The target was elongation factor 1-delta.

Target sequence: MRIGRPKKPVLIAKSSILLVCKPWDDETDMAKLEECVRSVQADGLLWGTSKLVPVGYGIRKLQIACVVEDDKVGTDLLEEEITKFEDYVNPEWIAAFNKI

Starting nanobody, numbered sequentially along the chain: QVQLQESGGGLVQPGGSLRLSCAASGSVSNIYDMGWYRQAPGKQRELVAAILSSGRTKYADSVKGRFTISRDNAKNTVYLQMNSLKPEDTAVYYCTADLRYEIPLYWGQGTQVTVSS

This is the structural model for those sequences.
Amino acid sequence: MRIGRPKKPVLIAKSSILLVCKPWDDETDMAKLEECVRSVQADGLLWGTSKLVPVGYGIRKLQIACVVEDDKVGTDLLEEEITKFEDYVNPEWIAAFNKI
Amino acid sequence: QVQLQESGGGLVQPGGSLRLSCAASGSVSNIYDMGWYRQAPGKQRELVAAILSSGRTKYADSVKGRFTISRDNAKNTVYLQMNSLKPEDTAVYYCTADLRYEIPLYWGQGTQVTVSS
């Protein structure tokens, strides 16, 4: 007698991501940079809190949290969309860190 | 993994010149902005000069017109040409780098510069 496998419940896997965005220089309007980042919208994306982190050379990096549904939003999508704001974000420096 | 090795420090008379070098090795493609900080005894470290990945340079007011930062990407080396040195320039000079995927600056071990008659 063969017993079929029970159907697994549907799970919505989510990740907490910390994005760090570097401006071009110390003269970049960081409030506008954050506004640009938060304007990125996608199904399964929720923006969280942010702060400016002073790192050196008079430059502050934007550190901003988000929660994503793993099968809908990846870090590659976020990085690609954010680096389109080339007036503010240095596209050669963006980092995403998974937080659990 | 990146290593920063400073060289060129030493003792020099006031009005003299020194050229500091900082050779980077390892995963050098991850290096963007680079710069020099210094720390005199009993003082906080301060930015001396930076060269951004765009090529733009920055200087502390106290060194403008006397110090020049430059970068040789083929050698993965940053230089600090220090002219018209003053006793107030005496400090340990640290090479620093902004690395991709790391939030804080990466620091070299430092080289001593002493300006004394």

All structures and binding outcomes described here were computed, not measured.

## Round 1: S54H+Y101F

In the binder, Ser54 of CDR2 had no stable contact, while Tyr101 of CDR3 rested against target Ala95. When S54H+Y101F was introduced into the starting design, predicted binding improved, and the variant became the running best. His54 lay against target Trp24 and Asp25 and hydrogen-bonded to the latter, whereas Phe101 only grazed target Trp93. The histidine contacts offered a likely explanation, although neither substitution was tested alone.

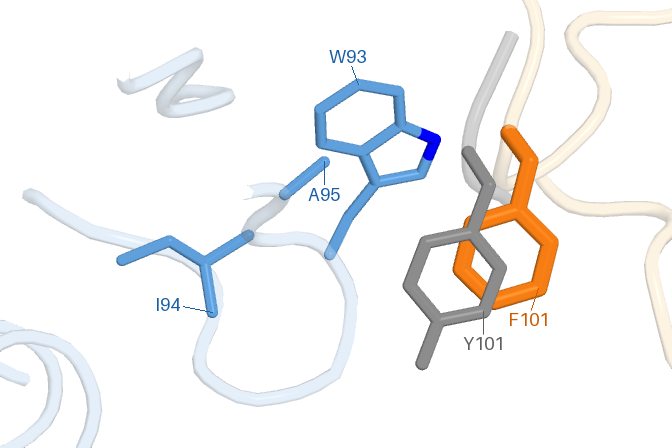
Y101F, with the old side chain in gray, the new one in orange, and target Trp93, Ile94 and Ala95 in blue. Throughout, dashed lines are the polar contacts of just the one model drawn; a bond that most other predictions lack is treated as absent in the text.

## Round 2: A97L+E102Q

In CDR3, Ala97 made marginal contact with target Tyr57, and the Glu102 backbone hydrogen-bonded to target Lys61. The predicted consequence of A97L+E102Q was worse binding, and the pair was discarded. Both positions kept their contacts, but binder Leu99 lost its backbone hydrogen bond to target Trp93, suggesting that the loop had shifted.

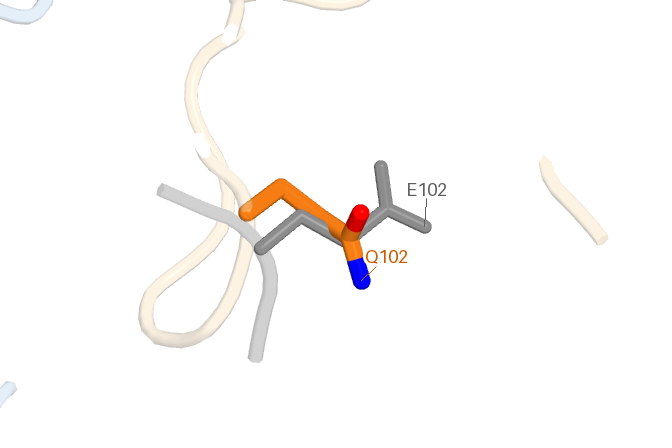
E102Q, with no target residue near enough to be drawn.

## Round 3: L52G

Leu52 of CDR2 packed against target Asp25 and Ile59. L52G appeared highly detrimental to predicted binding and was not kept. The variant could not be placed reliably on the target. Removing the side chain probably left a gap at the interface and made the loop more flexible.

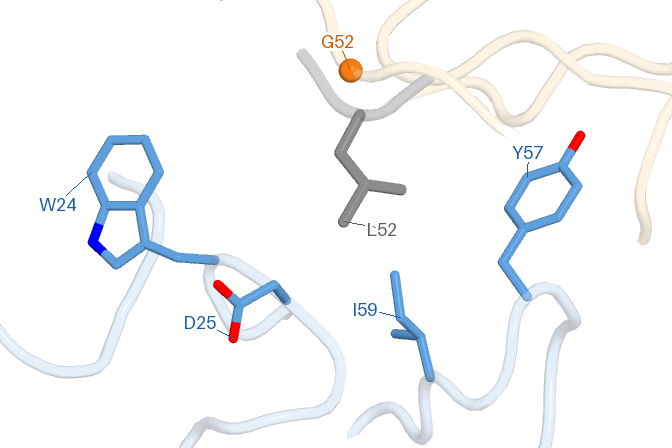
L52G overlaid on the earlier design's pose, with target Trp24, Asp25, Tyr57 and Ile59.

## Round 4: D98Y

Asp98 of CDR3 formed salt bridges with target Lys22 and Lys61. D98Y seemed to leave predicted affinity far lower, so the running best stood. Tyr98 contacted both lysines and target Trp93 and hydrogen-bonded to Lys61, while binder Leu99 lost its backbone bond to Trp93. A neutral ring apparently could not replace a compact negative charge between two positive side chains.

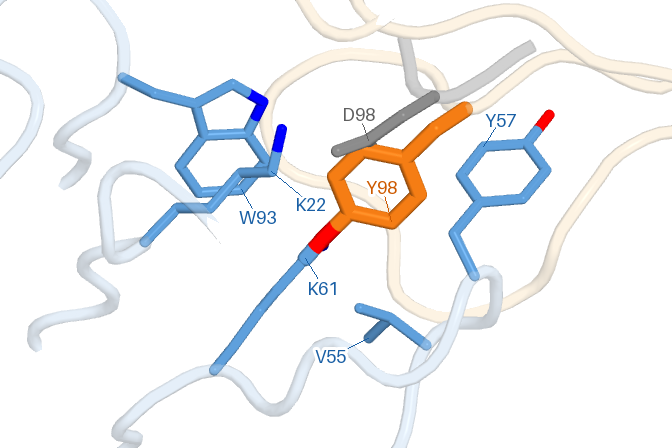
D98Y among target Lys22, Val55, Tyr57, Lys61 and Trp93.

## Round 5: F101R

Phe101 of CDR3 had only a glancing contact with target Trp93. Once F101R was introduced, the nanobody was predicted to bind more tightly, and the substitution was carried forward. Arg101 packed against target Ala95, and binder Ile103 regained a contact with target Val20 lost in round 1, although binder Arg100 eased away from Trp93. No salt bridge appeared, so the gain may have come from a long, flexible side chain fitting better along the target strand.

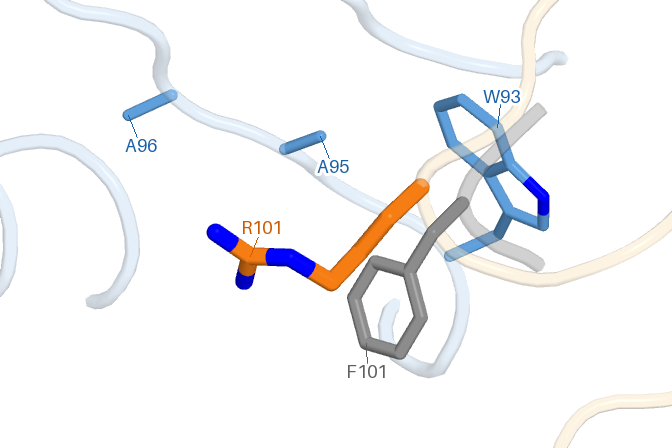
F101R beside target Trp93, Ala95 and Ala96.

## Round 6: D98W

Binder Asp98 still paired with target Lys22 and Lys61. When D98W was introduced into the running best, modelled binding was greatly weakened, and aspartate was retained. No dependable binding pose emerged. As with tyrosine, lost charge and added bulk were the likely causes.

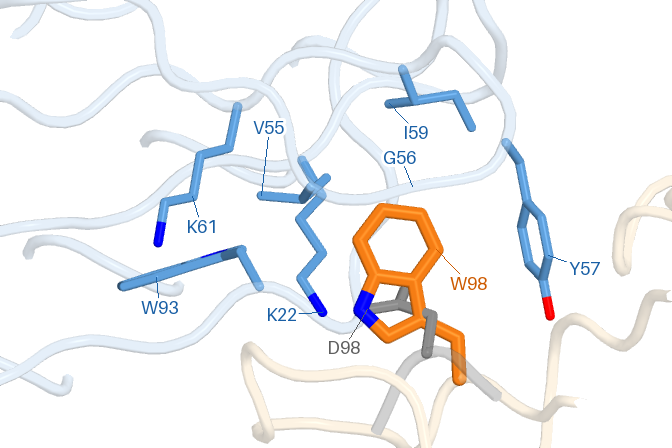
D98W with nearby target residues, including Lys22, Tyr57, Lys61 and Trp93.

## Round 7: A50Y

Ala50 of CDR2 sat against target Tyr57. The computed consequence of A50Y was much worse binding, and it was rejected. Tyr50 kept that contact and hydrogen-bonded to target Asp26, but binder Leu52 lost contact with Tyr57, and binder His54 with target Asp25. The larger ring probably displaced its neighbors, costing more than the new bond supplied.

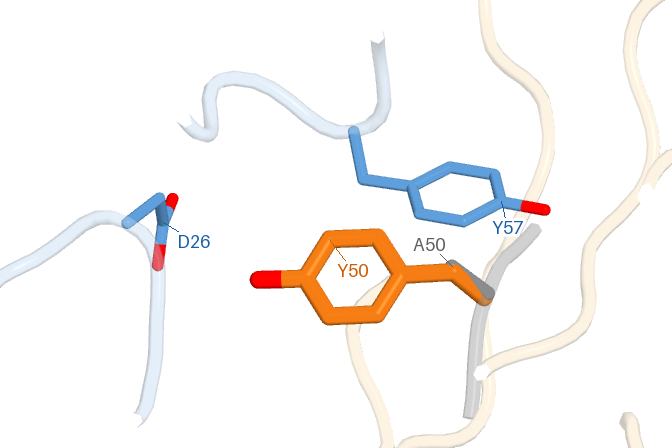
A50Y next to target Asp26 and Tyr57.

## Round 8: A50I+R100H

Binder Ala50 contacted target Tyr57, while Arg100 of CDR3 only brushed target Glu92 and Trp93. A50I+R100H appeared severely detrimental to predicted binding and was dropped. The complex was too uncertain for contacts to be assigned. Crowding at position 50 would agree with round 7, but an effect of R100H could not be excluded.

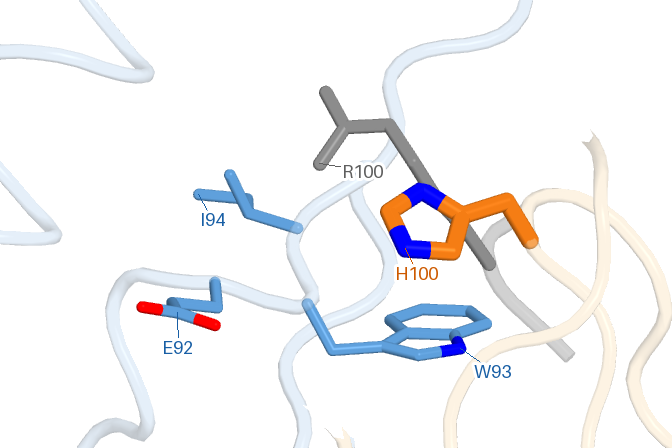
R100H near target Glu92, Trp93 and Ile94.

## Round 9: R56P+L105F

Arg56 of CDR2 formed salt bridges with target Asp25, Asp26 and Glu27, and Leu105 of CDR3 covered target Val55, Gly56 and Tyr57. R56P+L105F seemed to leave computed affinity much lower, and neither substitution was kept. Phe105 preserved the leucine's contacts, but Pro56 made no lasting contact, and binder His54 lost its hydrogen bond to Asp25. Loss of charge pairing with the acidic loop was the likelier cause, though it was not isolated.

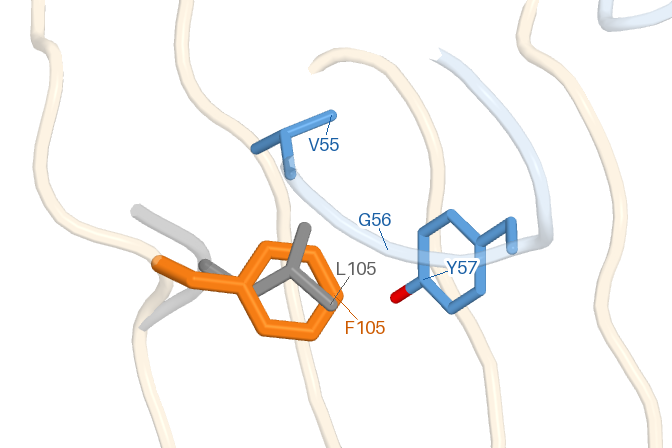
L105F beside target Val55, Gly56 and Tyr57.

## Round 10: M34T+L52F

Met34 of CDR1 scarcely reached target Tyr57, while binder Leu52 contacted target Asp25, Tyr57 and Ile59. Once M34T+L52F was introduced, the nanobody became a tighter predicted binder and the new running best. Thr34 remained peripheral, whereas Phe52 kept the leucine's partners and added target Asp26. Fuller packing at position 52 would fit the loss seen with glycine, although Thr34 may also have contributed.

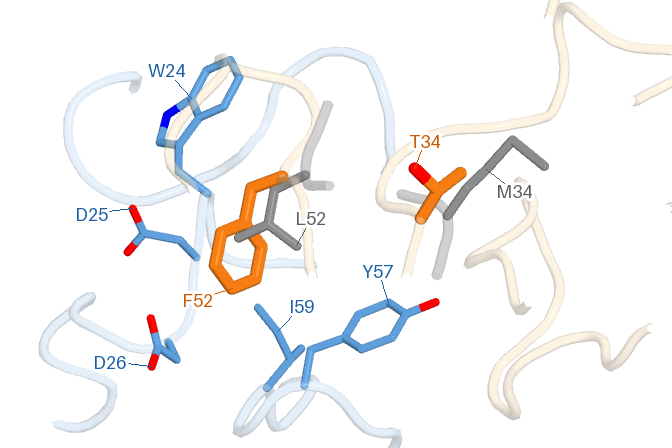
M34T+L52F with target Trp24, Asp25, Asp26, Tyr57 and Ile59.

## Round 11: Y32F

Tyr32 of CDR1 lay against target Glu92 and Trp93 and hydrogen-bonded to the Glu92 backbone. When Y32F was introduced into the running best, predicted binding improved, and the substitution was adopted. Phe32 gave up the hydrogen bond but extended its packing to target Asn90. The hydroxyl may have gained too little from bonding to offset its removal from water.

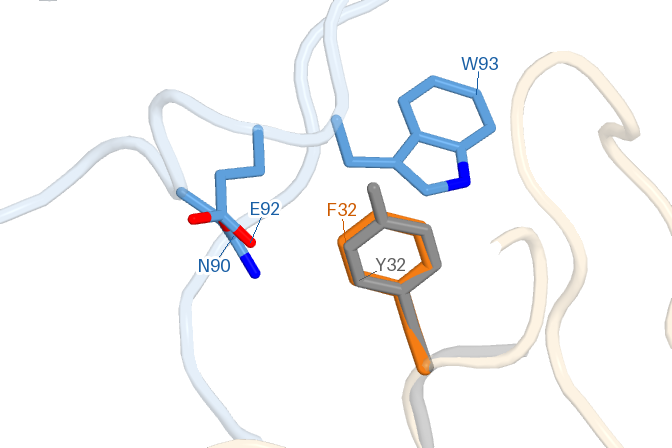
Y32F beside target Asn90, Glu92 and Trp93.

## Round 12: L105Q

Binder Leu105 now rested on target Val55 and Tyr57. The predicted consequence of L105Q was a large loss of binding, so leucine stayed. Gln105 only skimmed target Gly56 and Tyr57, and binder Asp98 lost its salt bridge to target Lys61, although binder Arg100 gained one to target Glu92. A polar amide was probably a poor match for this hydrophobic patch.

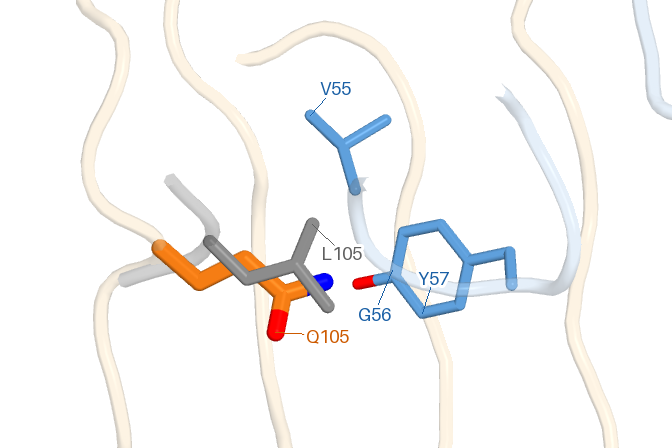
L105Q near target Val55, Gly56 and Tyr57.

## Round 13: R56G+L105Q

Binder Arg56 engaged target Asp25, Asp26 and Glu27, and binder Leu105 contacted target Val55 and Tyr57. R56G+L105Q appeared strongly detrimental to modelled binding and was set aside. Gly56 had no persistent contact, Gln105 hydrogen-bonded to Tyr57, and binder Asp33 lost its salt bridge to target Lys22. Because L105Q alone had caused a large loss, the cost of R56G remained unresolved.

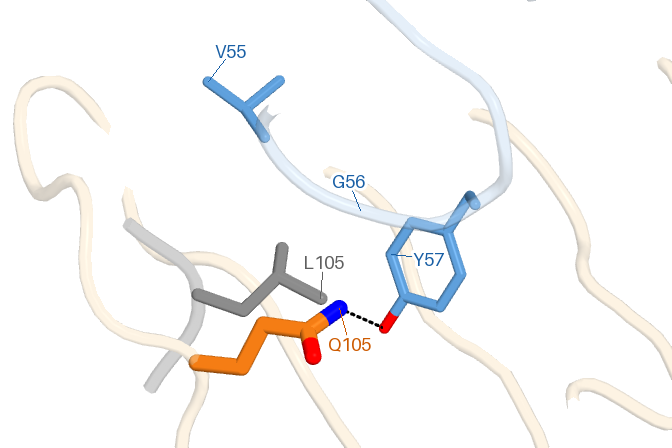
L105Q in the double variant, with target Val55, Gly56 and Tyr57.

## Round 14: R56K

Binder Arg56 bridged to target Asp25, Asp26 and Glu27. R56K seemed to leave predicted affinity about where it was, and the running best kept arginine. Lys56 retained the salt bridges to Asp26 and Glu27 and still touched Asp25. Positive charge on a long side chain therefore appeared to matter more than arginine's particular geometry.

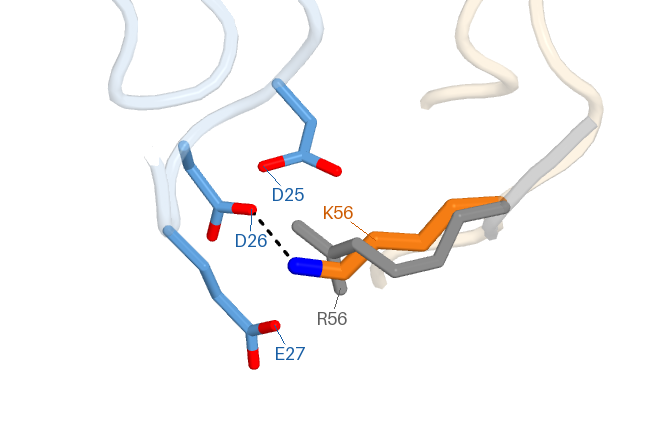
R56K facing target Asp25, Asp26 and Glu27.

## Round 15: F32Y+I103L

Binder Phe32 contacted target Asn90, Glu92 and Trp93, while Ile103 of CDR3 touched target Val20 and made a backbone hydrogen bond to target Lys61. Once F32Y+I103L was introduced, the nanobody was predicted to bind more weakly, and the pair was rejected. Tyr32 traded the Asn90 contact for its former hydrogen bond, and Leu103 kept Val20 but lost the Lys61 bond. Reversal of round 11 could explain the decline, leaving the role of I103L uncertain.

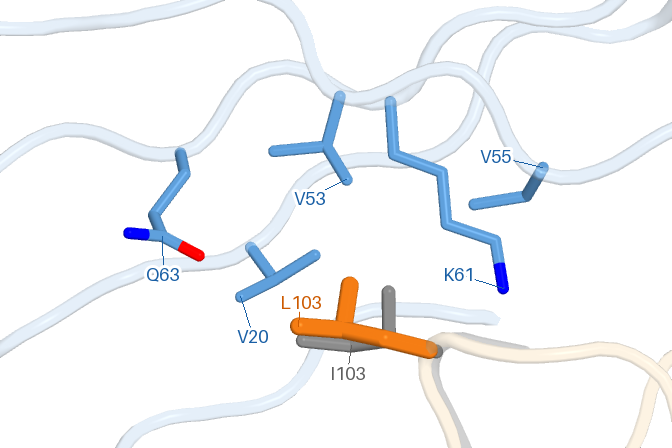
I103L among target Val20, Val53, Val55, Lys61 and Gln63.

## Round 16: D33Y+R56Y

Asp33 of CDR1 formed a salt bridge with target Lys22 and touched target Tyr57, while binder Arg56 paired with the target's acidic loop. When D33Y+R56Y was introduced, predicted binding was sharply weakened, and the running best was unchanged. No reliable pose was found. Both substitutions replaced a paired charge with a neutral ring, and either could have been responsible.

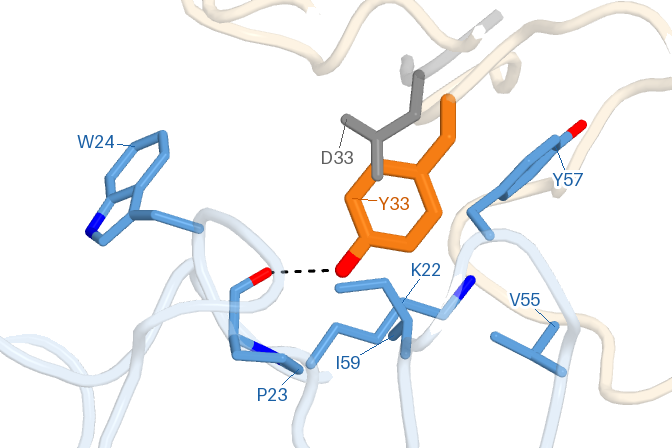
D33Y with nearby target residues, including Lys22, Trp24 and Tyr57.

## Round 17: F32I+L105E

Binder Phe32 spanned target Asn90, Glu92 and Trp93, and binder Leu105 lay on target Val55 and Tyr57. The computed consequence of F32I+L105E was far worse binding, and it was discarded. Ile32 reached only Glu92, Glu105 exchanged its packing for a hydrogen bond to the target Gly56 backbone, and binder Gly35 lost its backbone bond to Tyr57. Reduced nonpolar contact at either site plausibly contributed.

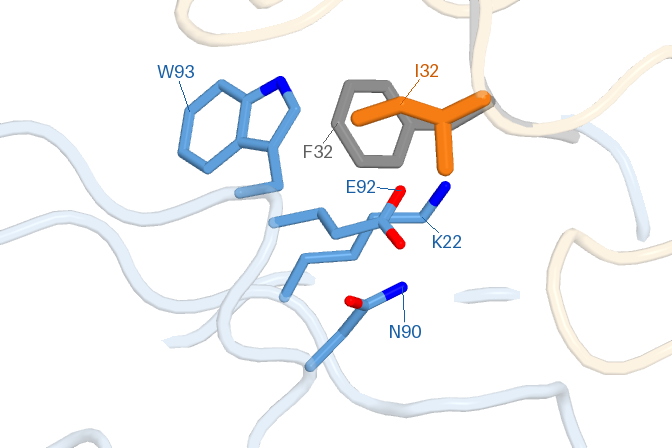
F32I near target Lys22, Asn90, Glu92 and Trp93.

## Final design

The overall best design, reached in round 11, carried Y32F+M34T+L52F+S54H+Y101R. It was predicted to bind far better than the starting nanobody, with a confidently modelled interface.

Final sequence: QVQLQESGGGLVQPGGSLRLSCAASGSVSNIFDTGWYRQAPGKQRELVAAIFSHGRTKYADSVKGRFTISRDNAKNTVYLQMNSLKPEDTAVYYCTADLRREIPLYWGQGTQVTVSS

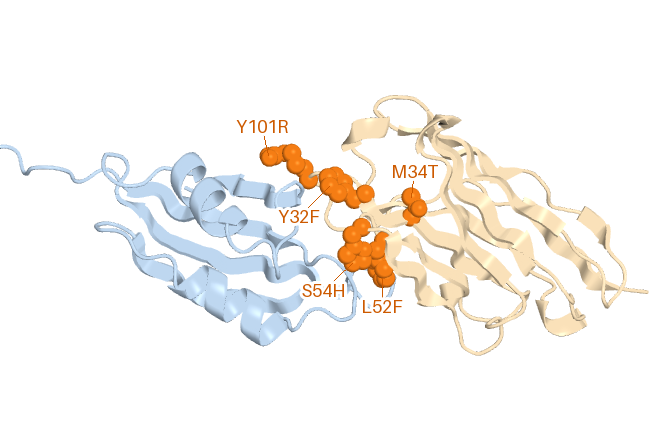
The final complex, with the target in pale blue, the binder in pale orange, and side chains that differ from the start as orange spheres.

## What the predictions favored

The modelled interface centered on target Tyr57, surrounded by residues from all three binder CDRs and by framework Tyr37 and Leu47. Here the predictions favored a small side chain at binder position 50, a large hydrophobic one at 52 and a nonpolar one such as leucine at 105.

Complementary charges flanked this center. Binder Asp33 and Asp98 met target Lys22 and Lys61, while arginine or lysine at binder position 56, together with Lys58, faced the target's acidic loop from Asp25 to Glu27. Binder His54 also contacted that loop, though its benefit was not isolated. Along the target stretch from Asn90 to Ala95, the predictions favored phenylalanine at binder position 32 and arginine at 101.

The predictions argued against aromatic residues at binder position 98, bulk at 50, glycine at 52 and polar residues at 105. Removing the charge at 33 or 56 was also disfavored, though tested only alongside other substitutions. New hydrogen bonds did not make up for lost packing or charge pairing.